A tyrosine in a loop, just after an arginine and a proline, is the landmark of this site on a lipoyl-binding domain-containing protein from Actinomycetes. The binder is an antibody Fv. Every structure and outcome here is computed, and none is measured.

The target sequence: MVEVLFPMMTGDPQDQGVLTLWLVPDGDAVRPYQVLAEVTIDKFDAEINAPAAGVLTWHVQEGDEVAQGAVIATIA

The starting design: VH: QVQLVESGGGVVQPGRSLRLSCAASGFTFSSYYMHWVRQAPGKGLEWVAVIDDDGSLTYYTDSVKGRFTISRDNSKNTLYLQMNTLRAEDTAVYYCARHNYDEDEQPFYGMDVWGKGTTVTVSS VL: DIQMTQSPSSLSASVGDRVTITCRASQSVGTSLNWYQQKPGKAPKLLIYAASSLQSGVPSRFSGSGSGTDFTLTISSLQPEDFATYYCQQDWQIPLTFGGGTKVEIK

Predicted complex (target, then binder):
Amino acid sequence: MVEVLFPMMTGDPQDQGVLTLWLVPDGDAVRPYQVLAEVTIDKFDAEINAPAAGVLTWHVQEGDEVAQGAVIATIA
Amino acid sequence: QVQLVESGGGVVQPGRSLRLSCAASGFTFSSYYMHWVRQAPGKGLEWVAVIDDDGSLTYYTDSVKGRFTISRDNSKNTLYLQMNTLRAEDTAVYYCARHNYDEDEQPFYGMDVWGKGTTVTVSS
Amino acid sequence: DIQMTQSPSSLSASVGDRVTITCRASQSVGTSLNWYQQKPGKAPKLLIYAASSLQSGVPSRFSGSGSGTDFTLTISSLQPEDFATYYCQQDWQIPLTFGGGTKVEIK
């Protein structure tokens, strides 16, 4: 089981971001480096790529505020 | 044996194009992610691009995005890098590398096979 | 982007010495951290993958440890053929990134 984390994007780990869009449905199979989601924090946007192959399980919903380094999904 | 051989390097002027090839043998090429990694003279390694096993996913380092295109022909066991609008900072030895993953075990197993490299020199 | 910081940038050591090279990621990469050896004029050679797994054909004097942000490559007893430059590299997140390298030289 591999944890997908909200990336560290700012110098203050207390800053929270938002998961803005899931590009892969909850429960779908993913491949390494497939784009899973879009996130934003402060003035930075990022795409989240799968670190591994497997079945994606969402741990957060679109629009949720998420701490940097928090688990946003698992792949298994 | 498992082998990767790059070709297509040379000396070109800025703004010109080159196409690099990487011939794979000794393994099931269509099962692996492939990368280009470059090394400027006297410098460290810099990742350039990746392509997945069937060519549906490609990603690039920012400095080459829009200028370079990674591609593969699995029927010929060959990886390509089309390099357009070459700049002096693209001067490097270019390596192709196999990136192993096991769909049953994660994470990736690193870049376990490398070619010998092909040299690209961009100079006026 | 995940920055990989290697330390030291170079070191001098004698045959038989225990050598330790460190690699720090700017954010967690889990265990998706690889180590490569490169000799002058040659392609890199994979030594360690997944932070601590020894690649086939690599001598057991090489070992890797760590997870998250802090990783270590250790050579338990340096041999003449180990004088080379060593790179760490994360394959957790696009873009893939390498450390700046650590040159190991004979004392």

Numbering runs sequentially along each chain, following no antibody scheme. That tyrosine, target Tyr33, starts out surrounded by residues from both VH and VL, including the antibody's own VH Tyr33.

Q: What happens when VH Tyr33Ile is paired with VL Gln27Glu?

A: The mutant ranks worse than the start. VH Tyr33, in CDR-H1, lies against target Pro32 and Tyr33 and hydrogen-bonds to the proline's backbone, while VL Gln27, in CDR-L1, meets target Met8. The mutant cannot be placed reliably, and the two changes cannot be judged separately.

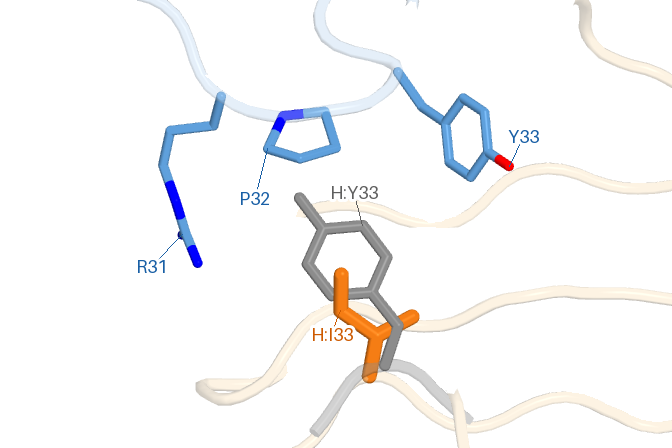
VH Tyr33Ile is overlaid on the earlier pose, with the old side chain gray, the new one orange, and target Arg31, Pro32 and Tyr33 blue. Only one of the repeated predictions is pictured each time, with dashes for its possible hydrogen bonds; the text follows the consensus of the predictions, so the two can differ.

Q: And VL Gln27Gly alone?

A: It ranks about the same and is not kept. Glycine gives up the contact with target Met8 and the hydrogen bond to its backbone, suggesting that these contribute little.

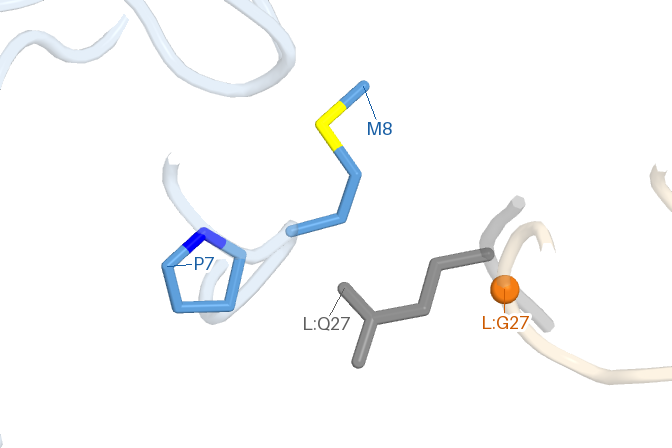
VL Gln27Gly is shown beside target Pro7 and Met8.

Q: How does VH Tyr33Asp fare?

A: It ranks worse, with no dependable binding pose. A short, charged side chain is probably a poor substitute for a ring against target Pro32 and Tyr33.

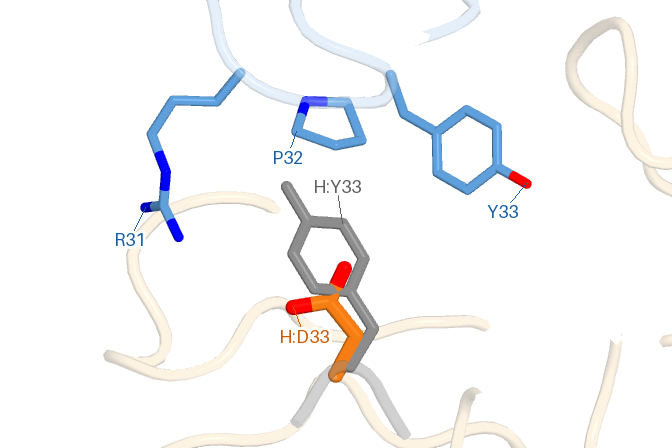
VH Tyr33Asp is overlaid on the earlier pose near target Arg31, Pro32 and Tyr33.

Q: What about VH Tyr33Gln with VL Ile94Ala?

A: This pair ranks worse. Besides removing the VH ring, it shortens a CDR-L3 side chain that touches target Tyr33 and Asn49. Either loss could matter, and the new pose is uncertain.

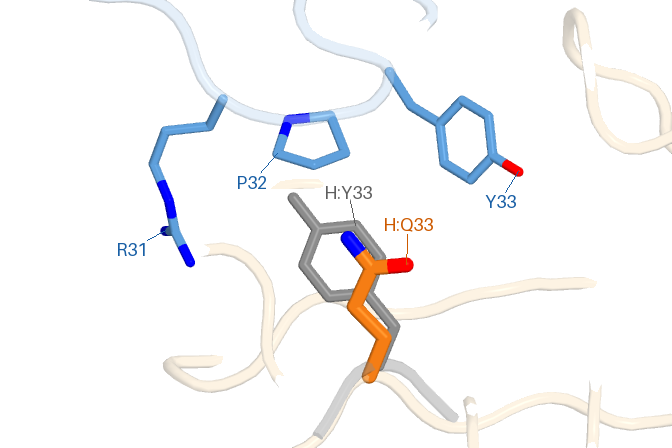
VH Tyr33Gln is set on the earlier pose beside target Arg31, Pro32 and Tyr33.

Q: What does VH Tyr33Phe do?

A: The mutant ranks worse, and its placement is unclear. The ring remains but the hydroxyl goes, which suggests that the hydrogen bond to the target Pro32 backbone matters.

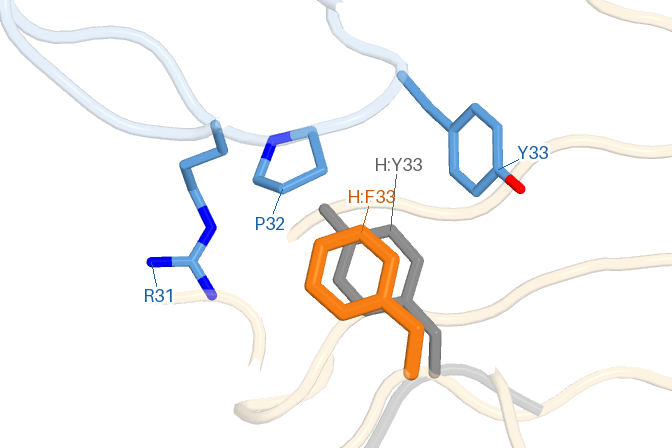
VH Tyr33Phe appears with target Arg31, Pro32 and Tyr33.

Q: In CDR-L3, how does VL Leu96Arg compare?

A: It ranks worse. Leucine offers target Tyr33 a nonpolar surface, where a long, charged arginine may fit poorly. No trustworthy pose emerges to confirm this.

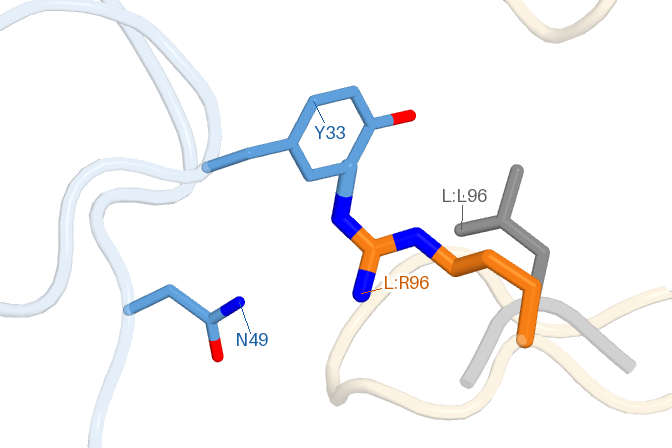
VL Leu96Arg is drawn with target Tyr33 and Asn49.

Q: Suppose VH Tyr33Val comes with VL Ile94Arg?

A: Together they rank worse, leaving the pose unresolved. Both original residues touch target Tyr33. Valine lacks the ring and hydroxyl, and arginine puts charge into a nonpolar contact, so either could be responsible.

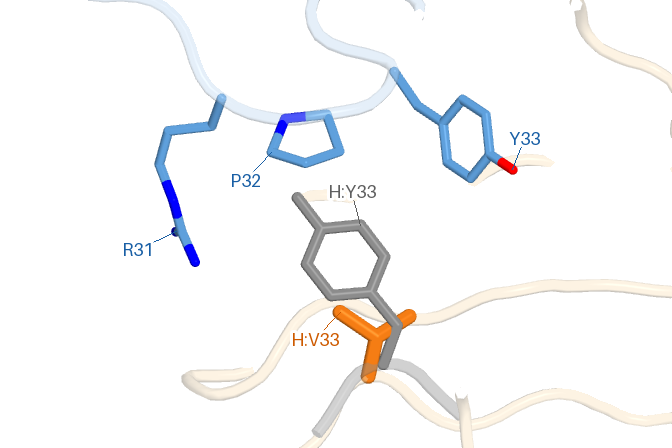
VH Tyr33Val is superimposed on the earlier pose with target Arg31, Pro32 and Tyr33.

Q: What follows from VL Asp91Trp?

A: The design ranks worse. The aspartate hydrogen-bonds to target Tyr33 through its backbone. Bulky tryptophan may crowd this part of CDR-L3, though the mutant's pose is too uncertain to tell.

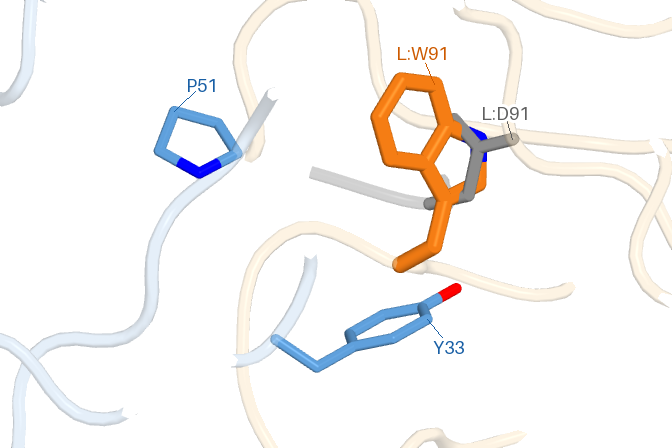
VL Asp91Trp is shown near target Tyr33 and Pro51.

Q: Where does VL Leu96Gly land?

A: It ranks worse and has no reliable pose, so the start remains the best design so far. Glycine, like arginine, takes away leucine's nonpolar fit against target Tyr33, a plausible reason for both results.

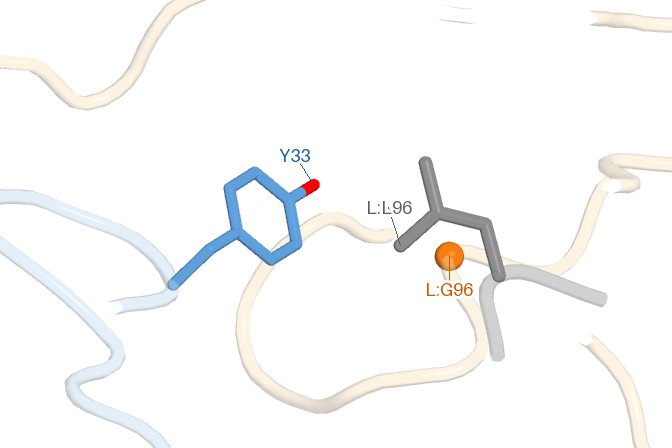
VL Leu96Gly appears beside target Tyr33.

Q: In CDR-H3, what comes of VH His99Glu with VH Phe108Leu?

A: This mutant ranks better, and both changes carry forward. Glutamate keeps histidine's contact with target Tyr33 and adds a hydrogen bond, as suits a carboxylate near a tyrosine hydroxyl. Leucine, like phenylalanine, rests against target Pro32 and Tyr33. VH Val50 now reaches target Tyr33, while VL Asp91 loses its bond to it and VH Gln106 leaves target Ala52. This comparison cannot divide the credit.

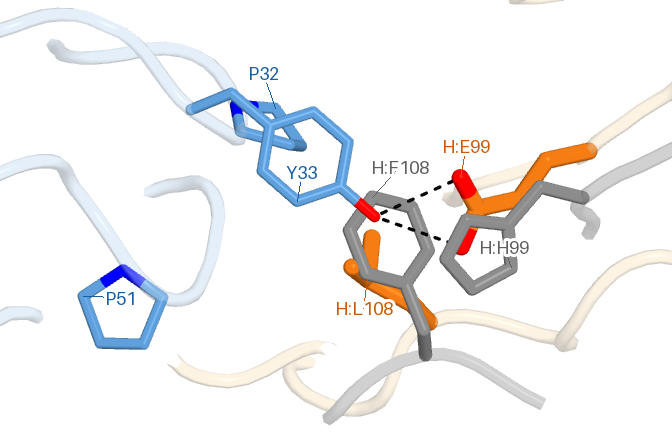
VH His99Glu and Phe108Leu are drawn with target Pro32, Tyr33 and Pro51.

Q: On that design, what does VL Trp92Tyr do?

A: It ranks far better and becomes the best design so far. Tryptophan lies against target Val2, Glu3 and Pro51. Tyrosine keeps the proline contact and hydrogen-bonds to the backbone of target Glu3 and Leu5. Its hydroxyl seems to suit that strand better than a larger ring does.

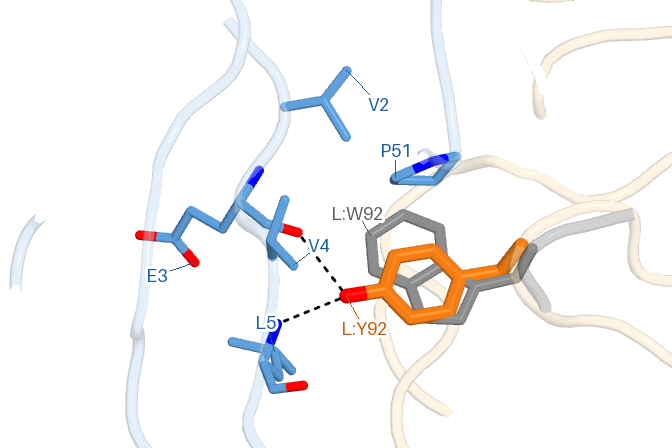
VL Trp92Tyr is shown with target Val2, Glu3, Val4, Leu5 and Pro51.

Q: What about VL Asp91Asn next door?

A: The mutant ranks far better, and the change is kept. Both residues only graze target Tyr33 and Pro51, so their own contacts do not explain it. Elsewhere, VH Gln106 regains target Ala52 and hydrogen-bonds to the target Ala53 backbone, and VL Gln93 bonds to the target Asn49 backbone. Removing a negative charge may help the loops settle now that VH Glu99 is present.

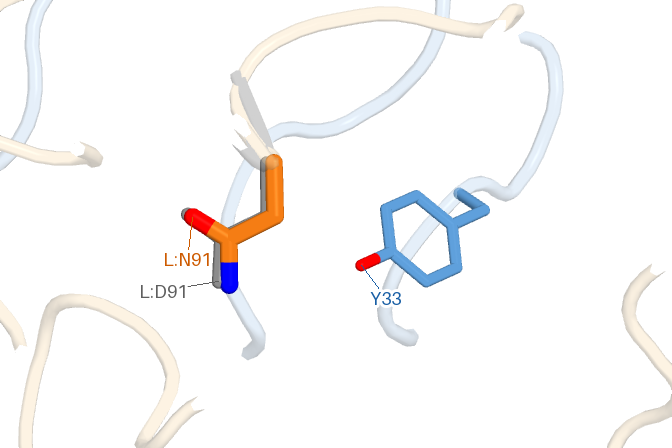
VL Asp91Asn appears near target Tyr33.

Q: In CDR-H2, how do VH Ser56Lys and VH Tyr59His fare together?

A: They rank about level with the best design so far and are not kept. Lysine loses serine's faint touch on target Arg31. Histidine keeps the hydrogen bond to the target Tyr33 backbone but loses the packing against target Tyr33 and Val35. VL Gln93 also leaves target Asn49. New contacts, VH Leu57 with target Tyr33 and VH Tyr101 with target Arg31, may compensate.

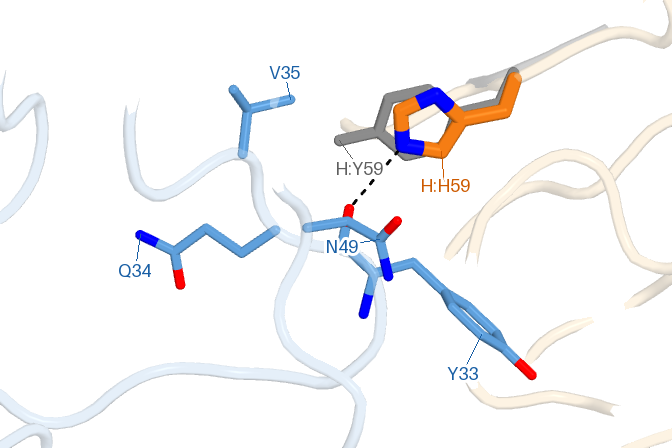
VH Tyr59His is drawn with target Tyr33, Gln34, Val35 and Asn49.

Q: And VH Tyr33Lys with VH Tyr59Arg?

A: This mutant ranks far worse. Lysine still touches target Pro32 and Tyr33 but loses the backbone hydrogen bond. Arginine keeps its position's bond to the target Tyr33 backbone and trades packing for a salt bridge with target Glu47. Although VH Ser56 and Leu57 gain contacts, VH Asp53 loses its salt bridge with target Arg31, and VH Tyr101 leaves target Pro32 and Ala53. Earlier mutants cast suspicion on losing VH Tyr33, but neither change is isolated.

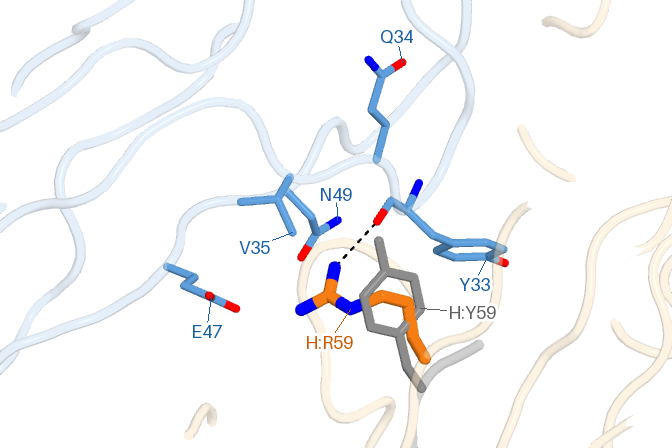
VH Tyr59Arg is shown with target Tyr33, Gln34, Val35, Glu47 and Asn49.

Q: What if VH Leu108Phe restores the original residue?

A: It ranks worse, so leucine stays. Both touch target Pro32 and Tyr33, but only leucine also reaches target Ala52. With phenylalanine, VH Tyr101 loses target Ala53 and VH Gln106 loses target Val2. Leucine thus helps in this design, perhaps by letting CDR-H3 sit closer.

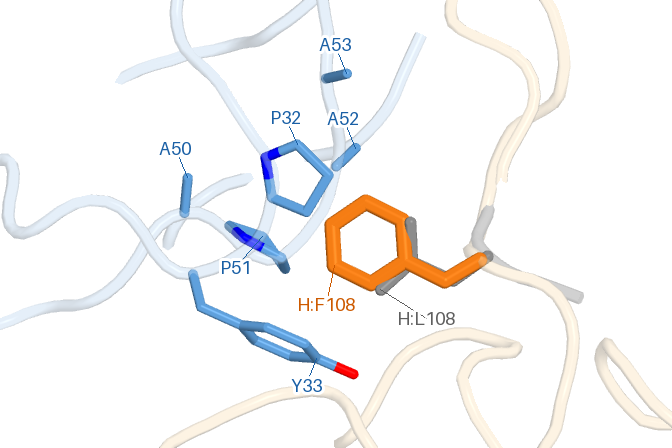
VH Leu108Phe appears with target Pro32, Tyr33 and Ala50 through Ala53.

Q: How does VH Tyr101Lys compare?

A: It ranks worse and is dropped. Tyrosine covers target Pro32 and Ala53, whereas lysine finds no lasting partner. VH Tyr33 also loses its hydrogen bond, and VH Gln106 leaves target Val2 and Ala52, so the ring may brace its neighbours.

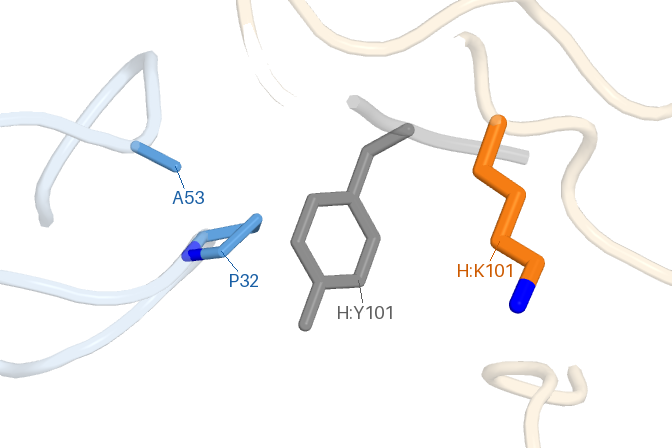
VH Tyr101Lys is drawn beside target Pro32 and Ala53.

The overall best design carries VH His99Glu, VH Phe108Leu, VL Asp91Asn and VL Trp92Tyr. It ranks far better than the start, and its interface is predicted with confidence.

Its sequence: VH: QVQLVESGGGVVQPGRSLRLSCAASGFTFSSYYMHWVRQAPGKGLEWVAVIDDDGSLTYYTDSVKGRFTISRDNSKNTLYLQMNTLRAEDTAVYYCARENYDEDEQPLYGMDVWGKGTTVTVSS VL: DIQMTQSPSSLSASVGDRVTITCRASQSVGTSLNWYQQKPGKAPKLLIYAASSLQSGVPSRFSGSGSGTDFTLTISSLQPEDFATYYCQQNYQIPLTFGGGTKVEIK

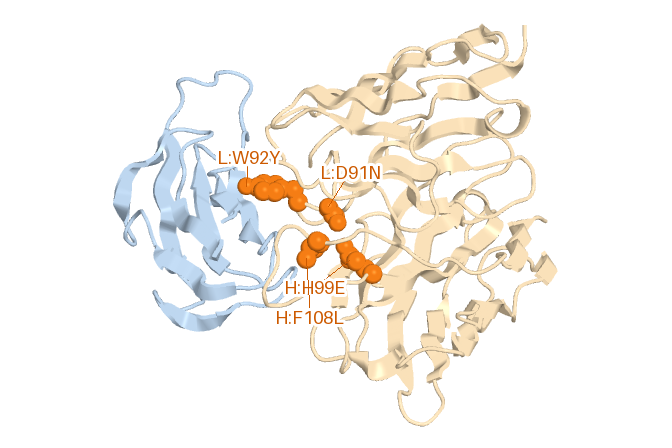
The whole final complex shows the target in pale blue, the binder in pale orange, and the changed side chains as orange spheres.

The predictions favor a snug, largely nonpolar cradle for target Pro32 and Tyr33: tyrosines at VH 33 and 101, and leucines at VH 108 and VL 96. VH Glu99 adds a hydrogen bond to target Tyr33, and VH Tyr59 and VL Ile94 flank it, though none of these is tested alone. VH Asp52 and Asp53, never varied, pair with target Arg31. In CDR-L3, the predictions favor tyrosine at VL 92 to bond to the target's strand backbone, and a small, neutral asparagine at VL 91, while the side chain at VL 27 seems dispensable. They argue against replacing VH Tyr33, even with phenylalanine, against extra bulk at VL 91 or VH 108, against stripping VL 96 to glycine, and against positive charge at VL 96 or VH 101.